A tyrosine on a helix rich in hydrophobic side chains marks this site on an archaeal dITP/XTP pyrophosphatase. The structures and binding effects described here are all computed, and none is measured.

Target: MTQLYFITGNKGKFHEAAEKLRPYGYTVVQNDIGYPEIQAESLTDVVTWAVSDIQKRVNHAFMIEDAGLFIEPLKGFPGVYSKYVFFTIGLSGILRLLRSEENRKAVFRSVYAYSKPGRKTLVVTGECIGTIAKQQRGGHGFGYDPIFIPRNEEKTFGEMSMEEKNQFSHRAKALEKLIAALNKNK

Starting binder, 68 residues: MTDEEVDRLLKKLVQRFPNIKIVPEGDGPSFEPGEAKKFIKEYFTPEELEELEELLAVLEKANKEARR

Predicted starting complex, target first:
Amino acid sequence: MTQLYFITGNKGKFHEAAEKLRPYGYTVVQNDIGYPEIQAESLTDVVTWAVSDIQKRVNHAFMIEDAGLFIEPLKGFPGVYSKYVFFTIGLSGILRLLRSEENRKAVFRSVYAYSKPGRKTLVVTGECIGTIAKQQRGGHGFGYDPIFIPRNEEKTFGEMSMEEKNQFSHRAKALEKLIAALNKNK
Amino acid sequence: MTDEEVDRLLKKLVQRFPNIKIVPEGDGPSFEPGEAKKFIKEYFTPEELEELEELLAVLEKANKEARR
């Protein structure tokens, strides 16, 4: 079993990553040392800047993740601002903005960065296409999960178990790409 | 607060997010809800902050009712 440090204070992200990666022979270790979270034009810029900061304090391999919900009729909002929007206007604010919208298309996007001393940082992206529900449903997961319905499904992420969510999620897809890249470079 | 006022303030708040420019060297927002709200207030006038607080209270009440 290979240890993989995940620098995050988000227990939901940690547990999803741990469950997803266990079959691939990884033991995920949560390390909540904190780091500044900047706002930038893209999720990739956010994680790239964070890696450069963490590298000053950490001498082992680690990964970090940033994600966003991109809603089509809102021109991609909240997008890279998803954390601030969640903690300000919340799910009810998003639903209010969409209450008259017939087009409810959205994409959940996740970007993972993996850093190892002496190696080029790997950056991978995963996406889940779906729609925004008319109301909050489900108590599982975290963040926008109660309002996001993956394409071809009836349940929100909030109505899914972690195992079910990991079959569709943007984070699971990004992690698969990360592991493929890591195994290719062994 | 009327539905029209809520919608107007929501649109106003949404338009302000792209103006947020975070300085990397400082303490950025954490996962704690109060820090995110505190940080975003730097981008609003005092008058706008009164409206924002009222808007957020309305939305918080709606969110609690939806979770029942």

That tyrosine is the target's Tyr84. Each variant carries substitutions in the binder and is compared with the parent, the best design so far.

P33S/L49I changes loop residue Pro33, which rests on target Phe87, and Leu49 in helix 3, which has no steady contact. Would this variant bind more weakly than the parent, or more strongly?

Prediction: Probably neither; they are roughly equal, and the parent stays. Neither new residue holds a contact, but the binder shifts, bringing its Phe17 and Phe39 against target Thr88. The proline's contact seems dispensable.

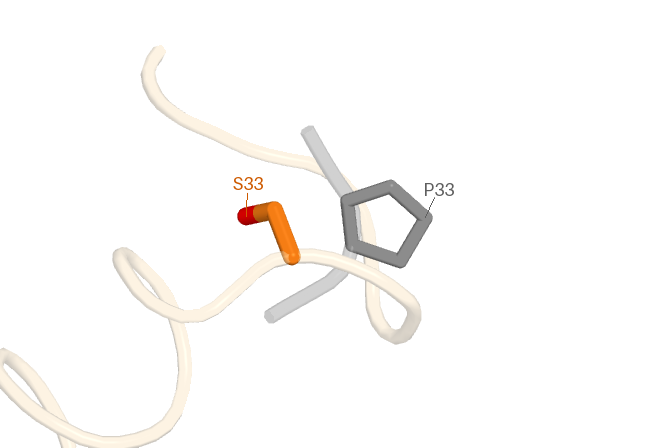
P33S, with the old binder overlaid on the new pose; close-ups show old side chains in gray, new ones in orange and target residues in blue, though none is near enough here. The close-ups each come from a single predicted structure, whose polar contacts are dashed; the description keeps to bonds found in a majority of the models.

L13E/I22F replaces Leu13 in helix 1, against target Ile89, and loop residue Ile22, against target Ile38 and Gln39. Is it an improvement or a regression?

Prediction: A regression, with no reliable binding position. A charge beside hydrophobic Ile89 may be costly, or the ring may fit the loop poorly.

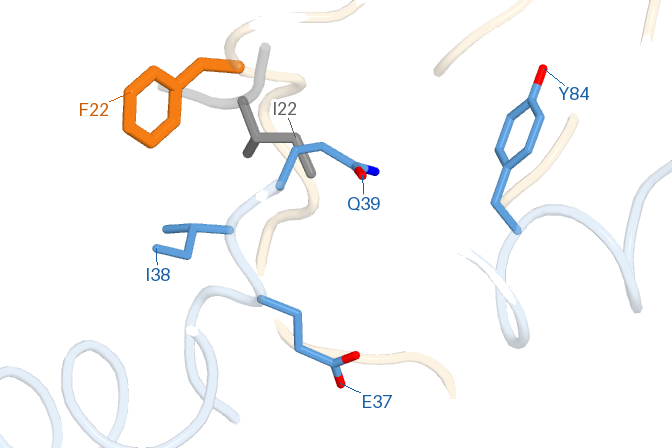
I22F with target Glu37, Ile38, Gln39 and Tyr84.

P33R/L59A alters Pro33, on target Phe87, and Leu59 in helix 3, on target Ile89 and Gly93. Is this variant the better binder?

Prediction: No, it is worse, and its placement is uncertain. Since position 33 tolerates serine, the likelier cause is alanine leaving a gap over Gly93, though arginine may contribute.

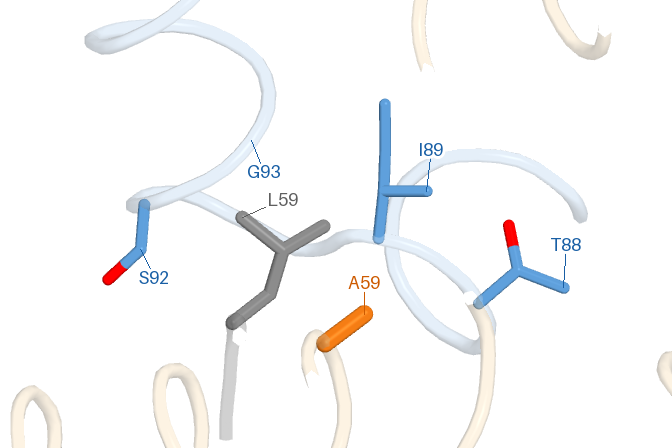
L59A with target Thr88, Ile89, Ser92 and Gly93.

P33Y/R67L swaps the same proline on Phe87, along with Arg67 in helix 3, which grazes target Gln136. Which describes it better, a stronger binder or a weaker one?

Prediction: Neither; it binds equivalently and is not kept. Tyr33 takes over the Phe87 contact and Leu67 remains marginal, while binder Pro29 leaves target Tyr84. The ring appears to add little.

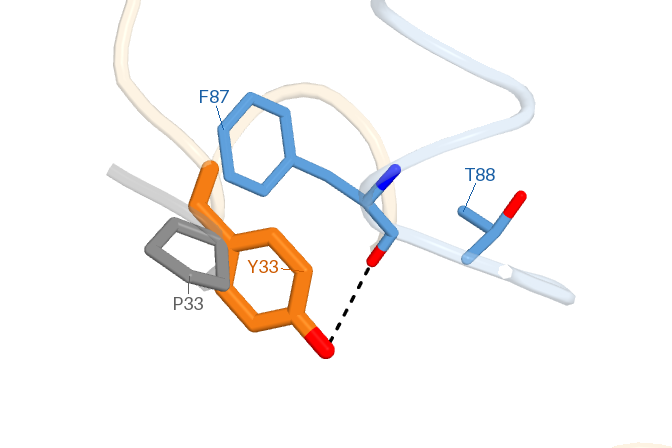
P33Y with target Phe87 and Thr88.

L10F/K37N changes Leu10 in helix 1, nestled among target Ile89, Arg96 and Leu97, and Lys37 in helix 2, lying on target Thr88. How does binding compare with the parent's?

Prediction: It is worse, and no convincing complex emerges. Phenylalanine may crowd the leucine's niche, and asparagine may be too short to cover Thr88.

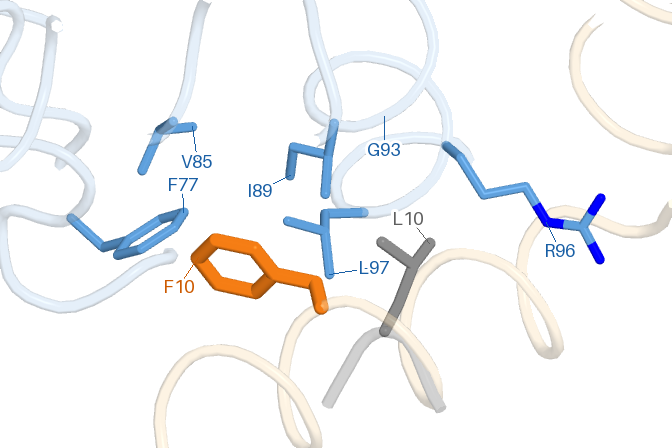
L10F, overlaid on the parent's pose, with target Phe77, Val85, Ile89, Gly93, Arg96 and Leu97.

F17L/L59A shrinks Phe17 in helix 1, which meets target Phe77, Tyr81, Tyr84 and Val85, and Leu59, on Ile89 and Gly93. Does this weaken or strengthen the grip?

Prediction: It weakens it, leaving the binder without a dependable position. Both substitutions remove hydrophobic bulk, so poorer packing is plausible, but their effects cannot be separated.

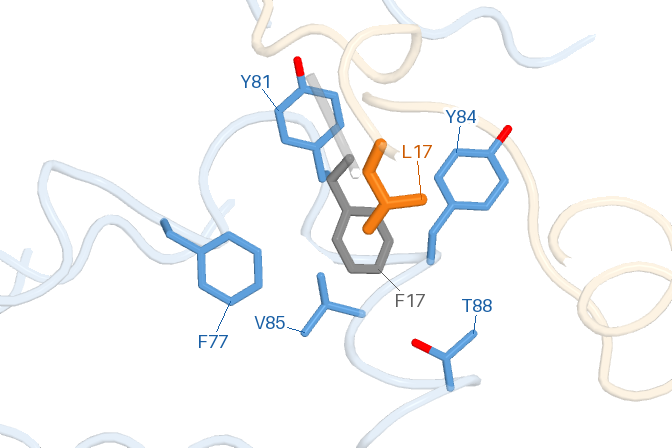
F17L, overlaid on the parent's pose, with target Phe77, Tyr81, Tyr84, Val85 and Thr88.

A36H/A62E replaces Ala36 in helix 2, against target Tyr84 and Phe87, and Ala62 in helix 3, just brushing target Ser92. Would binding be weaker or stronger?

Prediction: Stronger, most likely, and this becomes the parent. His36 lies against Phe87 and Thr88, while Glu62 hydrogen-bonds to Ser92 and forms a salt bridge with target Arg96. Binder Asp3 loses some contact with that arginine. Both the added ring surface and the charge pairing could help.

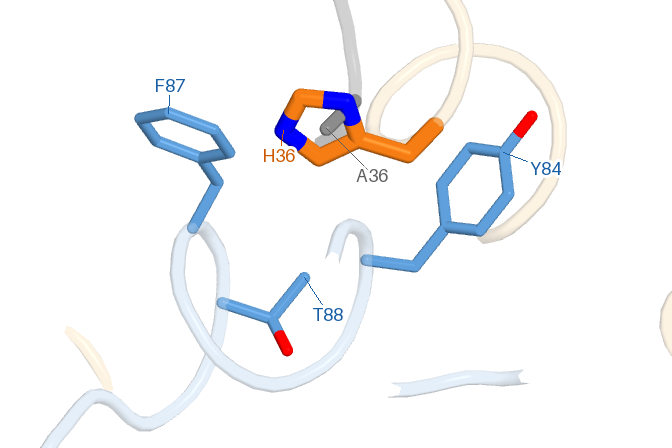
A36H with target Tyr84, Phe87 and Thr88.

P18Y/F31L changes Pro18 in helix 1, at the fringe of target Tyr81, and loop residue Phe31, now against Tyr84. Is it an improvement or a regression?

Prediction: Neither; it performs on par, so the parent stands. Tyr18 only skims target Lys75, and Leu31 keeps the Tyr84 contact, suggesting that an aliphatic side chain suffices there.

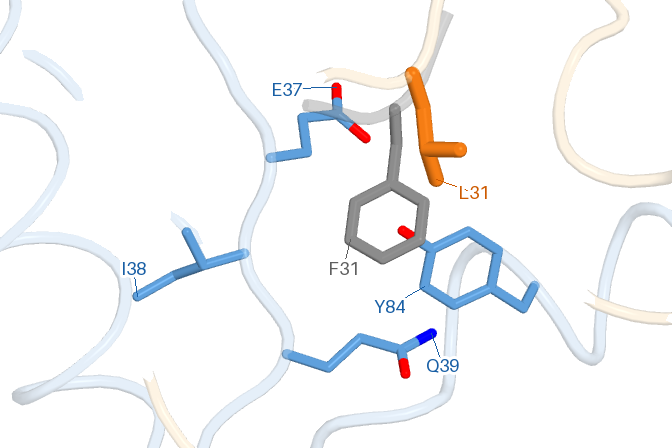
F31L with target Glu37, Ile38, Gln39 and Tyr84.

F17L/L59E alters Phe17, which in this parent touches target Phe77, Val85 and Thr88, and Leu59, on Ile89 and Gly93. Is this the better binder?

Prediction: No, it is far worse, with no trustworthy placement. Beyond losing the ring, it puts a carboxylate at a hydrophobic contact, where shedding water is probably expensive.

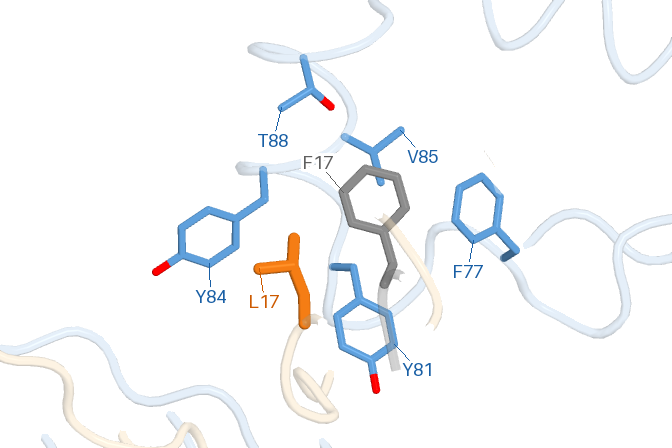
F17L, overlaid on the parent's pose, with target Phe77, Tyr81, Tyr84, Val85 and Thr88.

E62K/A66S changes two helix 3 residues: Glu62, bonded to target Ser92 and Arg96, and Ala66, against target Gln136. Is the result a stronger binder or a weaker one?

Prediction: A weaker one. Lys62 brings a positive charge near Arg96, and Ser66 holds no contact. The binder shifts, and its Asn63 loses hydrogen bonds to the backbone of target Leu91 and Ser92. Charge repulsion is a likely contributor.

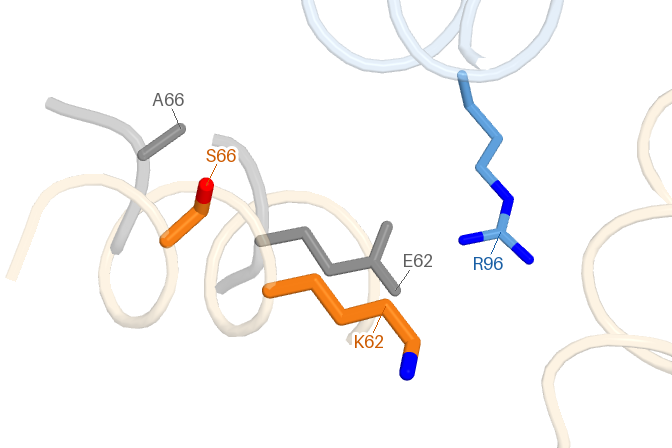
E62K/A66S with target Arg96, the old binder overlaid on the new pose.

F39H/N63D replaces Phe39 in helix 2, currently without a steady contact, and Asn63 in helix 3, hydrogen-bonded to target Gln136 and the Leu91 and Ser92 backbone. How does it compare with the parent?

Prediction: It binds far better and becomes the new parent. His39 both touches and hydrogen-bonds to target Tyr84. Asp63 keeps the asparagine's partners and bonds more extensively to Ser92, perhaps because a carboxylate suits the backbone NH groups at the start of a helix. The binder also shifts, bringing its Phe17 and Ile20 onto Tyr84. Either substitution, or both, could drive the gain.

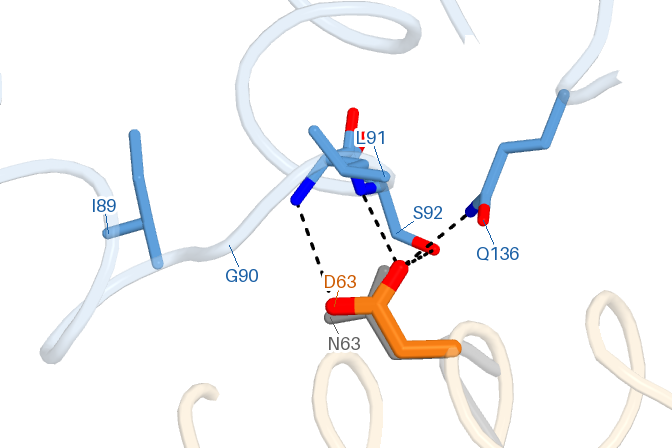
N63D with target Ile89, Gly90, Leu91, Ser92 and Gln136.

L13R/E62N swaps Leu13, now only lightly touching target Ile89, and Glu62, paired with target Arg96. Does the grip weaken or strengthen?

Prediction: It weakens greatly, and the binder finds no settled position. Asparagine cannot form the salt bridge, and arginine, like the earlier glutamate at 13, places a charge beside Ile89. Both may matter.

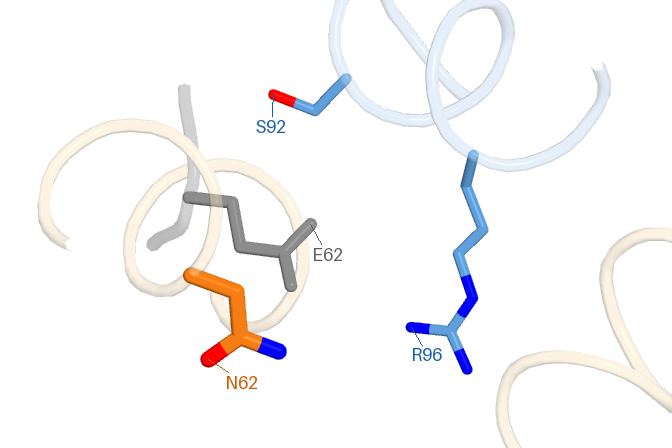
E62N with target Ser92 and Arg96.

K11E/I22A changes Lys11 in helix 1, which grazes target Leu97, and loop residue Ile22, now against Tyr84. Would this variant bind more weakly or more strongly?

Prediction: Far more weakly, most likely. Neither new residue holds a contact, and as the binder shifts, its Leu10 leaves target Gly93 and its Ile40 loses a backbone hydrogen bond to Tyr84. Since the phenylalanine variant also loses ground, position 22 may need isoleucine's particular shape, though Glu11 could share responsibility.

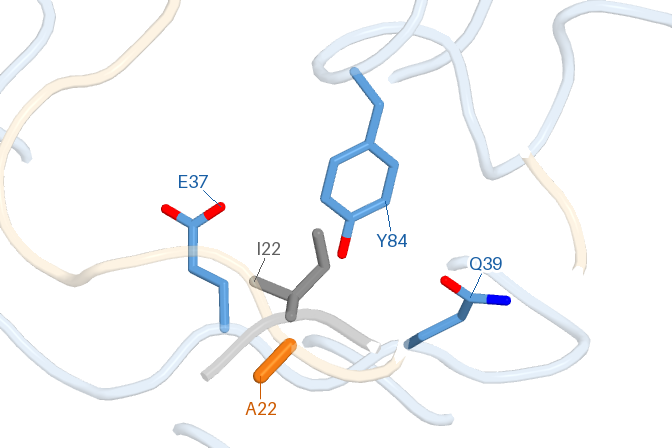
I22A with target Glu37, Gln39 and Tyr84.

V23G/G26A alters two loop residues: Val23, with no steady contact, and Gly26, barely reaching target Gly34 and Tyr35. Is it an improvement or a regression?

Prediction: An improvement, and it is carried forward. Gly23 forms a backbone-to-backbone hydrogen bond with target Glu37, while Ala26 only brushes Glu37 and Lys83. Binder Pro24 leaves target Pro36. Glycine's flexibility may let the two backbones align, although it is not tested alone.

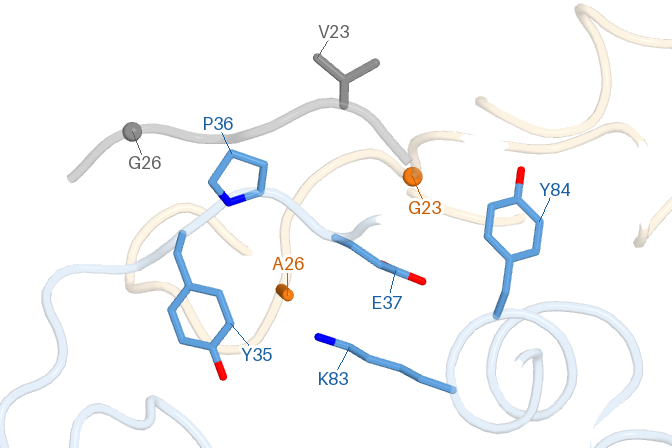
V23G/G26A with target Tyr35, Pro36, Glu37, Lys83 and Tyr84, the old binder overlaid on the new pose.

K37I/E42S changes two helix 2 residues: Lys37, lying on target Thr88, and Glu42, which has no steady contact. Is this the better binder?

Prediction: No, it is worse. Ile37 scarcely reaches Phe87 and Thr88, and Ser42 holds no contact. Binder His39 loses its hydrogen bond to Tyr84, although His36 gains a backbone one. Like asparagine, isoleucine may lack lysine's reach.

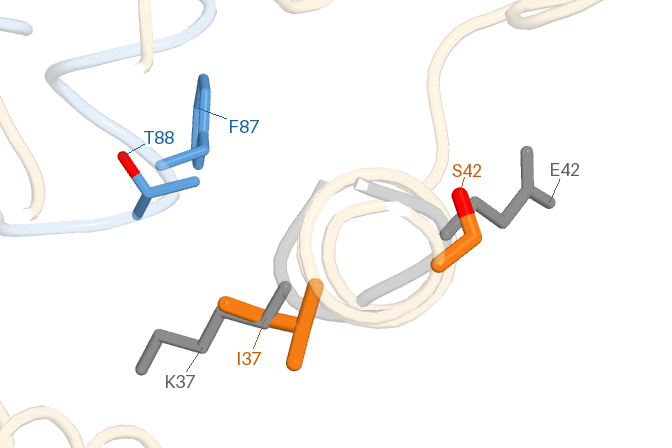
K37I/E42S with target Phe87 and Thr88.

The best design combines A36H/A62E, F39H/N63D and V23G/G26A. It has a confidently modelled interface and is predicted to bind far better than the starting binder.

Final binder: MTDEEVDRLLKKLVQRFPNIKIGPEADGPSFEPGEHKKHIKEYFTPEELEELEELLAVLEKEDKEARR

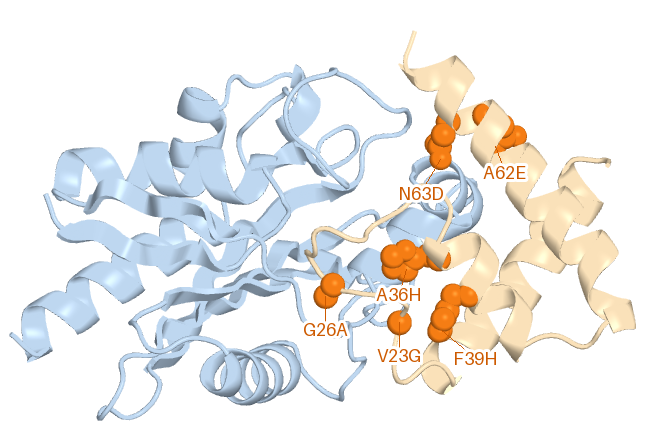
The final complex, with the target in pale blue, the binder in pale orange and the substituted side chains as orange spheres.

What does this target want from a binder? The predictions favor hydrophobic cover for its helical face: the binder's Phe17 among target Phe77, Tyr81, Tyr84 and Val85, and leucines at 10, 13 and 59 around target Ile89. They favor histidines at 36 and 39 against target Tyr84, with the long Lys37 over Thr88.

At the polar edge they favor acids: binder Asp3, Asp7 and Glu62 facing target Arg96, and Asp63 at the Leu91 and Ser92 backbone. In the binder's loop they favor keeping Ile22, with Gly23 pairing its backbone with target Glu37. Positions 18, 31, 33, 49 and 67 appear more forgiving.

They disfavor charges at 13 or 59, smaller side chains at 17, 37 or 59, a ring at 10, resizing 22, and losing the acid at 62. Because every variant carries two substitutions, each of these single-position preferences remains an inference.